# Reading side-chain swaps in a minibinder against a bacterial dehydratase

A phenylalanine near the end of the target chain offers an aromatic ring at a site otherwise rich in acidic and polar side chains. The target is a putative pterin-4-alpha-carbinolamine dehydratase from bacteria, and its partner is a 93-residue minibinder.

Target sequence: MEKLSVTEIETKLKTLDSWEYIDGAIETSLEFGNFKEAFATMTRIAFECELQGHHPDWSNVYKSLNIRLNTHDAGGVTEKDFKLAKAIENIVFGE

Starting binder sequence: GLSEKDYYAMFRKQMQRTWRAAAKKPKFDKNSSEAEVLKALKVKRALYRKAFDKFVEENDSPDAIEVARAMLEDKLEALKDLAEEYGVEGYNQ

In silico complex, binder last:
Amino acid sequence: MEKLSVTEIETKLKTLDSWEYIDGAIETSLEFGNFKEAFATMTRIAFECELQGHHPDWSNVYKSLNIRLNTHDAGGVTEKDFKLAKAIENIVFGE
Amino acid sequence: GLSEKDYYAMFRKQMQRTWRAAAKKPKFDKNSSEAEVLKALKVKRALYRKAFDKFVEENDSPDAIEVARAMLEDKLEALKDLAEEYGVEGYNQ
Repeated sequence: MEKLSVTEIETKLKTLDSWEYIDGAIETSLEFGNFKEAFATMTRIAFECELQGHHPDWSNVYKSLNIRLNTHDAGGVTEKDFKLAKAIENIVFGE
Repeated sequence: GLSEKDYYAMFRKQMQRTWRAAAKKPKFDKNSSEAEVLKALKVKRALYRKAFDKFVEENDSPDAIEVARAMLEDKLEALKDLAEEYGVEGYNQ
């Protein structure tokens, strides 16, 4: 799977609501109402990651969650990253 | 004080809060009907505008408002592009 060009990344970002392209990855910073909500959401995201076989570089501090996606083997951002990012947005904002 | 990047991040957080608080969640994919896509795009448009209005209520800096307006325009233009891509009629007001 080949990495996307910057132009392709920026075009695909139009379909997402909360992500930006930073330093070779697409990234979002999410804020939840409390830790329980953040943890539950991370759990739902984790199940989706297992389903897709693709996993983020992410960190959680209390009710804040930072998520970075890229495809290490491709050396950049690929379609896999956008597929997972879309699923994450559906989990966070769709319900 | 605050940079353009800071204002961008602040408005993005306002958008996220607005969407999580929304009673209807804007959602569609490649399998969605034209009617579902139209509805979702209109909800997204309303939520972006609501987030902007809320941001302006809470921030009186001209620089902050200018950054938020530019972001709103970008998001609204992206929605028009999506409407064209999905062949959705009735999205234009």

That phenylalanine is Phe93, and at the start the binder's Gln16, Trp19, Arg20 and Lys25 gather against it. Meanwhile, binder Lys44, Tyr48 and Lys75 converge on Asp17 in a target loop. All structures and binding effects here come from computational prediction, with none measured at the bench. Each candidate is compared with the current lead, initially the starting design.

## Gln16 to Ile

Swapping binder Gln16 to Ile is expected to give a much weaker binder. From helix 1, the glutamine hydrogen-bonds to target Ser18 and the Ser29 backbone while touching Phe93. The candidate has no reliable docked pose; plausibly, isoleucine gives up those bonds without supplying enough packing in exchange.

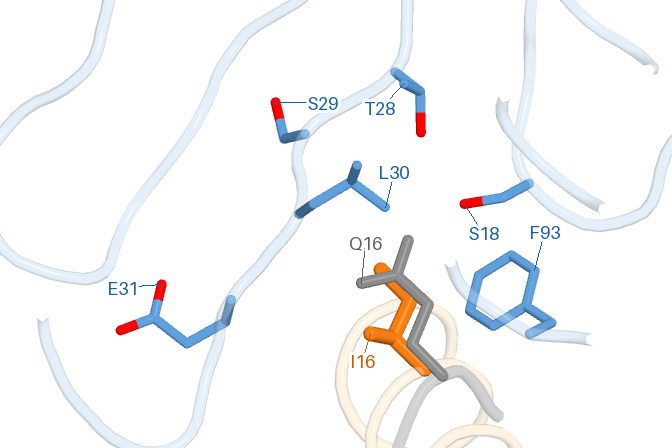
Gln16 to Ile overlaid on the starting pose, with the old side chain gray, the new one orange, and target residues including Ser18, Ser29 and Phe93 blue. Each close-up shows one of several predicted models, with close polar atoms joined by dashes; only those that persist from model to model count as bonds in the text.

## Gln16 to Tyr and Tyr48 to His

With Gln16 to Tyr and Tyr48 to His, the candidate is expected to be a weaker binder. Both original residues make hydrogen bonds, Tyr48 reaching from helix 2 to target Asp17. Histidine may be too short for that job, but the placement is uncertain and the two effects cannot be separated.

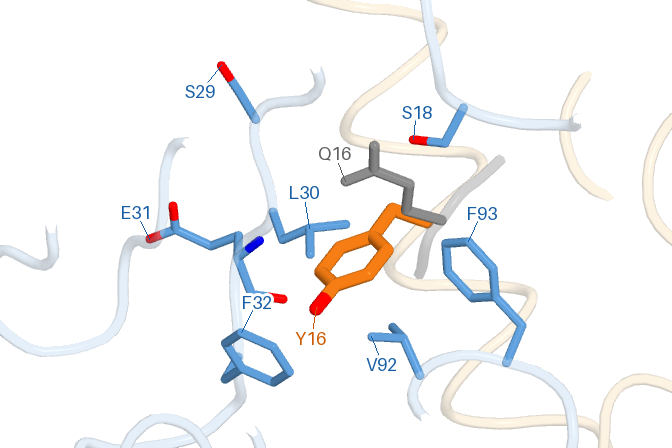
Gln16 to Tyr overlaid on the starting pose, near target Ser18, Phe32 and Phe93.

## Arg12 to Ser, Arg20 to Lys and Lys44 to Asn

A much weaker binder is expected from Arg12 to Ser, Arg20 to Lys and Lys44 to Asn. In the current lead, Arg12 and Lys44 form salt bridges with target Glu20 and Asp17 respectively, and Arg20 hydrogen-bonds to the target's Glu31 backbone. No dependable pose emerges, perhaps because two positive charges facing acidic partners are gone.

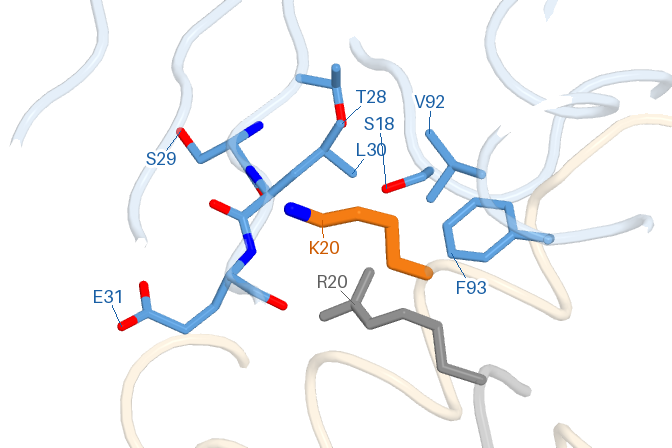
Arg20 to Lys overlaid on the starting pose, near target Glu31 and Phe93.

## Lys44 to Asp, Tyr48 to Asn and Lys75 to Ile

Combining Lys44 to Asp, Tyr48 to Asn and Lys75 to Ile is expected to make a far weaker binder. All three original residues hold target Asp17, with Lys75 bonding to its backbone. The new contacts are uncertain, but isoleucine's side chain cannot donate a hydrogen bond, and aspartate probably repels Asp17.

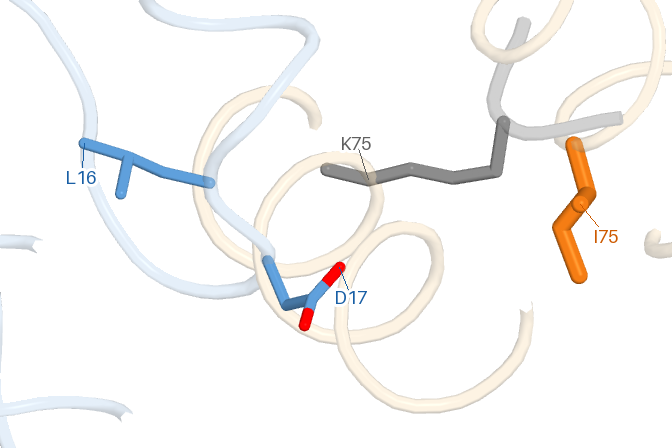
Lys75 to Ile overlaid on the starting pose, beside target Leu16 and Asp17.

## Gln16 to Phe, Trp19 to Arg and Asp74 to Lys

The candidate carrying Gln16 to Phe, Trp19 to Arg and Asp74 to Lys is expected to be a much stronger binder. Phe16 trades glutamine's hydrogen bonds for broad packing against target Leu30, Glu31, Phe32, Val92 and Phe93, a mostly hydrophobic patch. Arg19 rests against target Asp17 and Phe93 as tryptophan does, and adds salt bridges to Asp17 and Glu95. On helix 3, where Asp74 has no steady partner, lysine pairs with target Glu10 and Glu20.

Elsewhere, binder Arg12 gains contacts with target Glu27 and Ser29, while binder Arg20 loses its bond to the Glu31 backbone. Better packing and charge matching may both contribute, though no single swap can claim the gain. All three carry forward in the current lead.

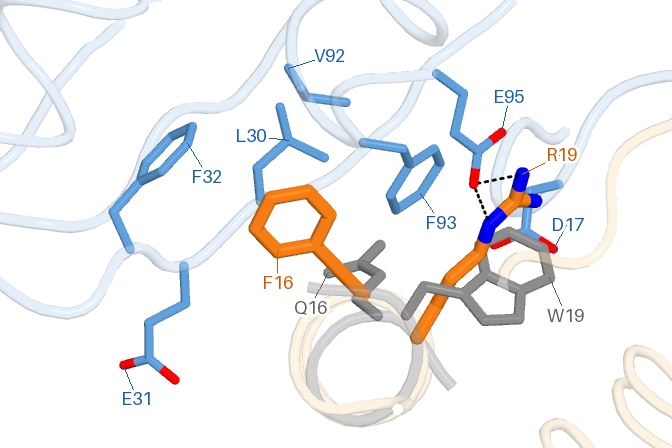
Gln16 to Phe and Trp19 to Arg, with target Asp17, Leu30, Phe32, Phe93 and Glu95.

## Tyr48 to Pro and Leu82 to Lys

Tyr48 to Pro with Leu82 to Lys is expected to yield a much weaker binder. Tyr48 bonds to target Asp17, and Leu82 lies against target Lys14. The candidate cannot be placed reliably. Proline lacks the hydroxyl and may distort helix 2, while lysine could bring like charges together.

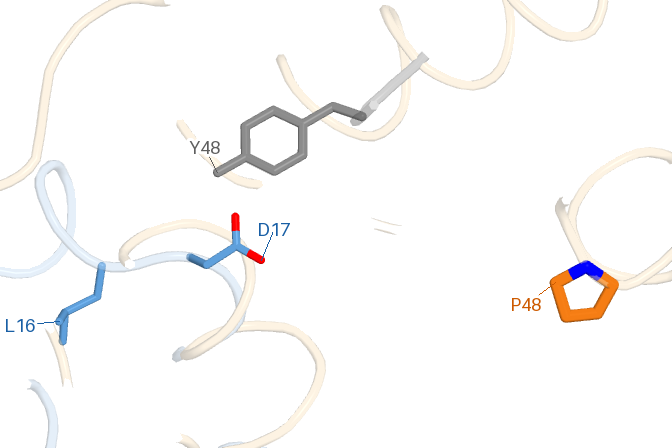
Tyr48 to Pro overlaid on the current lead's pose, beside target Leu16 and Asp17.

## Lys13 to Pro, Arg20 to Lys and Tyr48 to Leu

For Lys13 to Pro, Arg20 to Lys and Tyr48 to Leu, the expectation is a far weaker binder. Lys13 touches target Ser29 and Glu31 and hydrogen-bonds to Ser64. Arg20 now engages target Phe32, Phe93, Glu37 and the Val92 backbone. Without a trustworthy pose, we can only infer that proline disturbs helix 1, lysine bonds less extensively than arginine, or leucine misses tyrosine's bond to target Asp17.

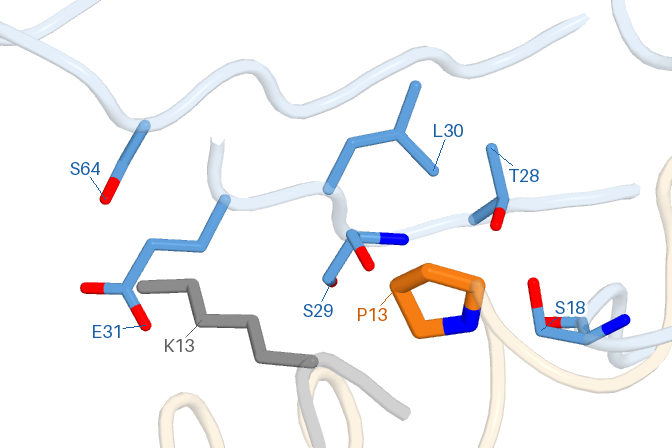
Lys13 to Pro overlaid on the current lead's pose, near target Ser29, Glu31 and Ser64.

## Lys25 to Ile

Changing Lys25 to Ile in a binder loop is expected to produce a weaker binder. Either side chain only grazes target Glu95, but binder Met15 and Arg17 lose their packing against target Ser18 and Glu31 respectively. The local contacts do not explain the result.

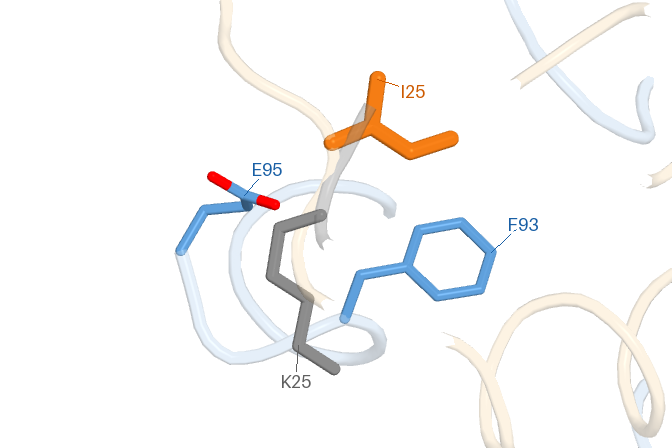
Lys25 to Ile, with target Phe93 and Glu95.

## Ala9 to Met and Arg17 to Lys

Together, Ala9 to Met and Arg17 to Lys are expected to make a much weaker binder. Position 9 only brushes target Ser29, before and after. Lys17 keeps arginine's packing against target Glu31 but lacks its salt bridge, and binder Arg20 slips off target Phe93. Those losses may matter, but this pair alone cannot show which helix 1 swap is responsible.

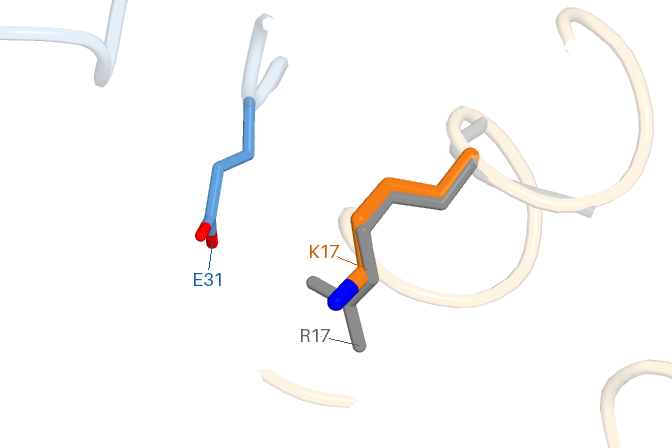
Arg17 to Lys, beside target Glu31.

## Lys5 to Tyr

On its own, Lys5 to Tyr is expected to give a far weaker binder. This helix 1 position exchanges a salt bridge with target Asp23 for packing against Ile22 and a hydrogen bond to Glu27. Binder Lys25 gains contact with target Phe93, but Arg19 loses its bridge to target Glu95 and Met15 its contact with target Ser18. The losses apparently outweigh the gains here.

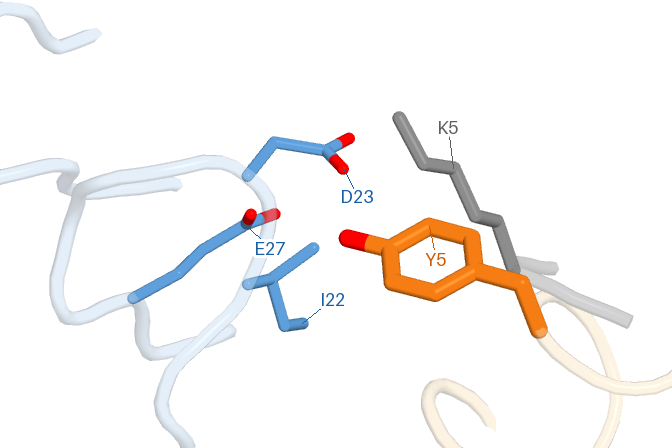
Lys5 to Tyr, with target Ile22, Asp23 and Glu27.

## Ala9 to Ile and Arg19 to Ala

A much weaker binder is expected when Ala9 to Ile accompanies Arg19 to Ala. Position 9 still scarcely reaches target Ser29. Ala19 touches target Phe93 but loses the Asp17 packing and both salt bridges. That is a plausible cause, although extra bulk at position 9 may also cost something.

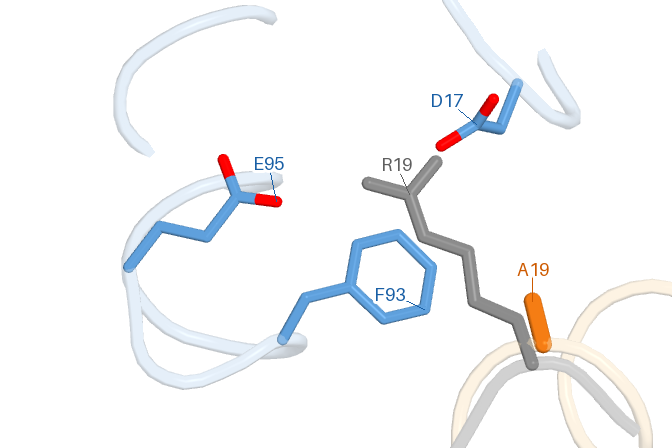
Arg19 to Ala, with target Asp17, Phe93 and Glu95.

## Phe16 to Leu

The single swap Phe16 to Leu is expected to leave a far weaker binder. Phenylalanine spans the target patch around Leu30, Phe32 and Phe93, whereas the leucine candidate finds no convincing pose. Hydrophobicity alone seems insufficient, as with isoleucine earlier: the ring's size and flat shape probably matter.

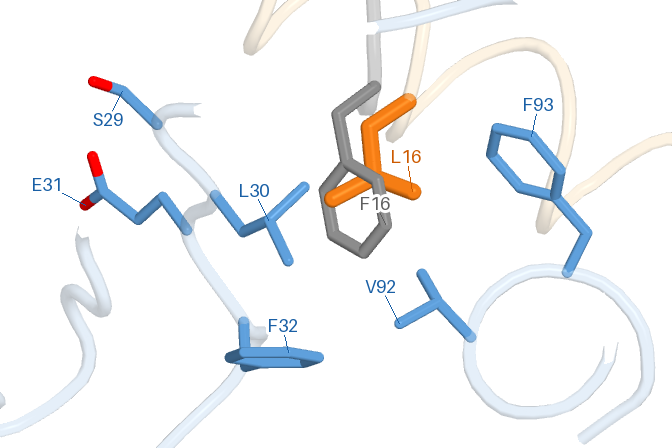
Phe16 to Leu, with target Leu30, Phe32, Val92 and Phe93.

## Lys13 to Glu, Arg19 to Asp and Arg20 to Trp

This candidate, with Lys13 to Glu, Arg19 to Asp and Arg20 to Trp, is expected to be a much weaker binder. Lys13 faces target Glu31, Arg19 faces target Asp17 and Glu95, and Arg20 faces target Glu37. The new arrangement is unresolved, but the two charge reversals probably create repulsion, and tryptophan cannot form a salt bridge.

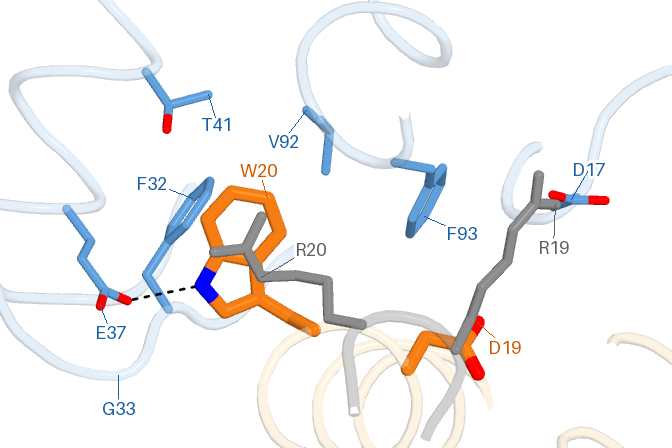
Arg20 to Trp and Arg19 to Asp, with target Asp17, Glu37 and Phe93.

## Lys5 to Tyr and Asp81 to Tyr

Pairing Lys5 to Tyr with Asp81 to Tyr is expected to give a stronger binder. Tyr5 again leaves target Asp23 for Ile22 and Glu27. On helix 3, Tyr81 gives up aspartate's salt bridge with target Lys14 and lies against both Thr11 and Lys14. Binder Lys75 gains a bond to the target's Leu16 backbone, while binder Leu82 loses contact with Lys14.

Because Lys5 to Tyr alone fares poorly on the same background, the comparison credits Tyr81 with the turnaround, perhaps through broader packing on the target helix. Whether Tyr5 helps in its company is untested. Both swaps enter the current lead.

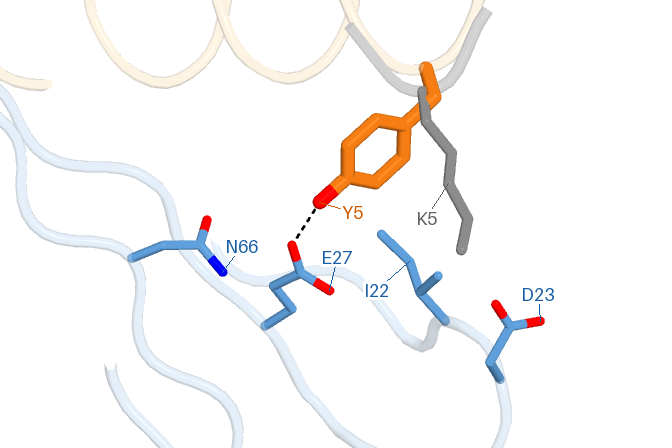
Lys5 to Tyr, with target Ile22, Asp23, Glu27 and Asn66.

## Arg17 to Lys

With Arg17 to Lys alone, the candidate is expected to be about as strong a binder as the current lead. Lysine preserves the salt bridge with target Glu31 and also rests against it. This casts suspicion on Ala9 to Met in the earlier pair, although the background has since changed. The current lead keeps Arg17.

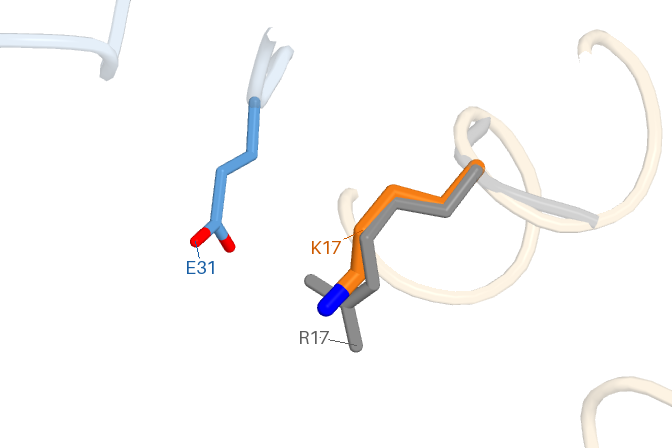
Arg17 to Lys, next to target Glu31.

## Tyr8 to Arg

A stronger binder is expected from Tyr8 to Arg. On helix 1, tyrosine makes only glancing contact with target Glu20, whereas arginine forms a salt bridge with it. That charge pairing seems to outweigh lost packing between binder Lys13 and target Leu30, and between binder Met71 and target Glu20. The swap is kept.

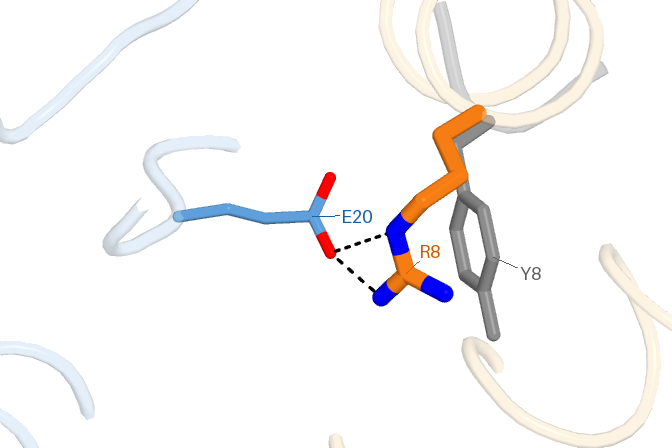
Tyr8 to Arg, beside target Glu20.

## The final design

The best candidate overall carries Lys5 to Tyr, Tyr8 to Arg, Gln16 to Phe, Trp19 to Arg, Asp74 to Lys and Asp81 to Tyr. It is expected to be a much stronger binder than the start, and its interface is predicted with confidence.

Final binder sequence: GLSEYDYRAMFRKQMFRTRRAAAKKPKFDKNSSEAEVLKALKVKRALYRKAFDKFVEENDSPDAIEVARAMLEKKLEALKYLAEEYGVEGYNQ

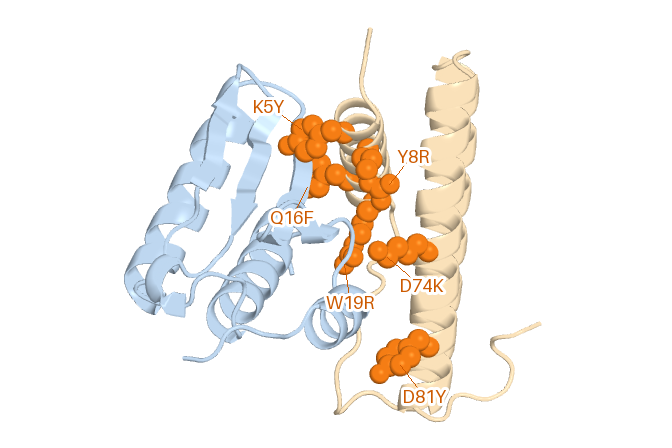
The whole final complex, with the target pale blue, the binder pale orange and side chains that differ from the start as orange spheres.

## What this target wants from a binder

The predictions favor phenylalanine at binder position 16, covering the target patch of Leu30, Phe32, Val92 and Phe93. Around it they favor positive side chains facing the target's acids: Arg8 and Arg12 toward Glu20, arginine or lysine at 17 toward Glu31, Arg19 toward Asp17 and Glu95, and Arg20 toward Glu37.

On the other helices, the favored design keeps Tyr48 and Lys75 as hydrogen-bond donors to the target's Asp17 loop, pairs Lys74 with target Glu10, and lays Tyr81 against target Thr11 and Lys14. Tyr5 is favored only alongside Tyr81.

The predictions argue against leucine or isoleucine at 16 and isoleucine at 25. Combined swaps also suggest avoiding prolines in interface helices, bulk at position 9, and the removal or reversal of positive charges that face the target's acidic residues.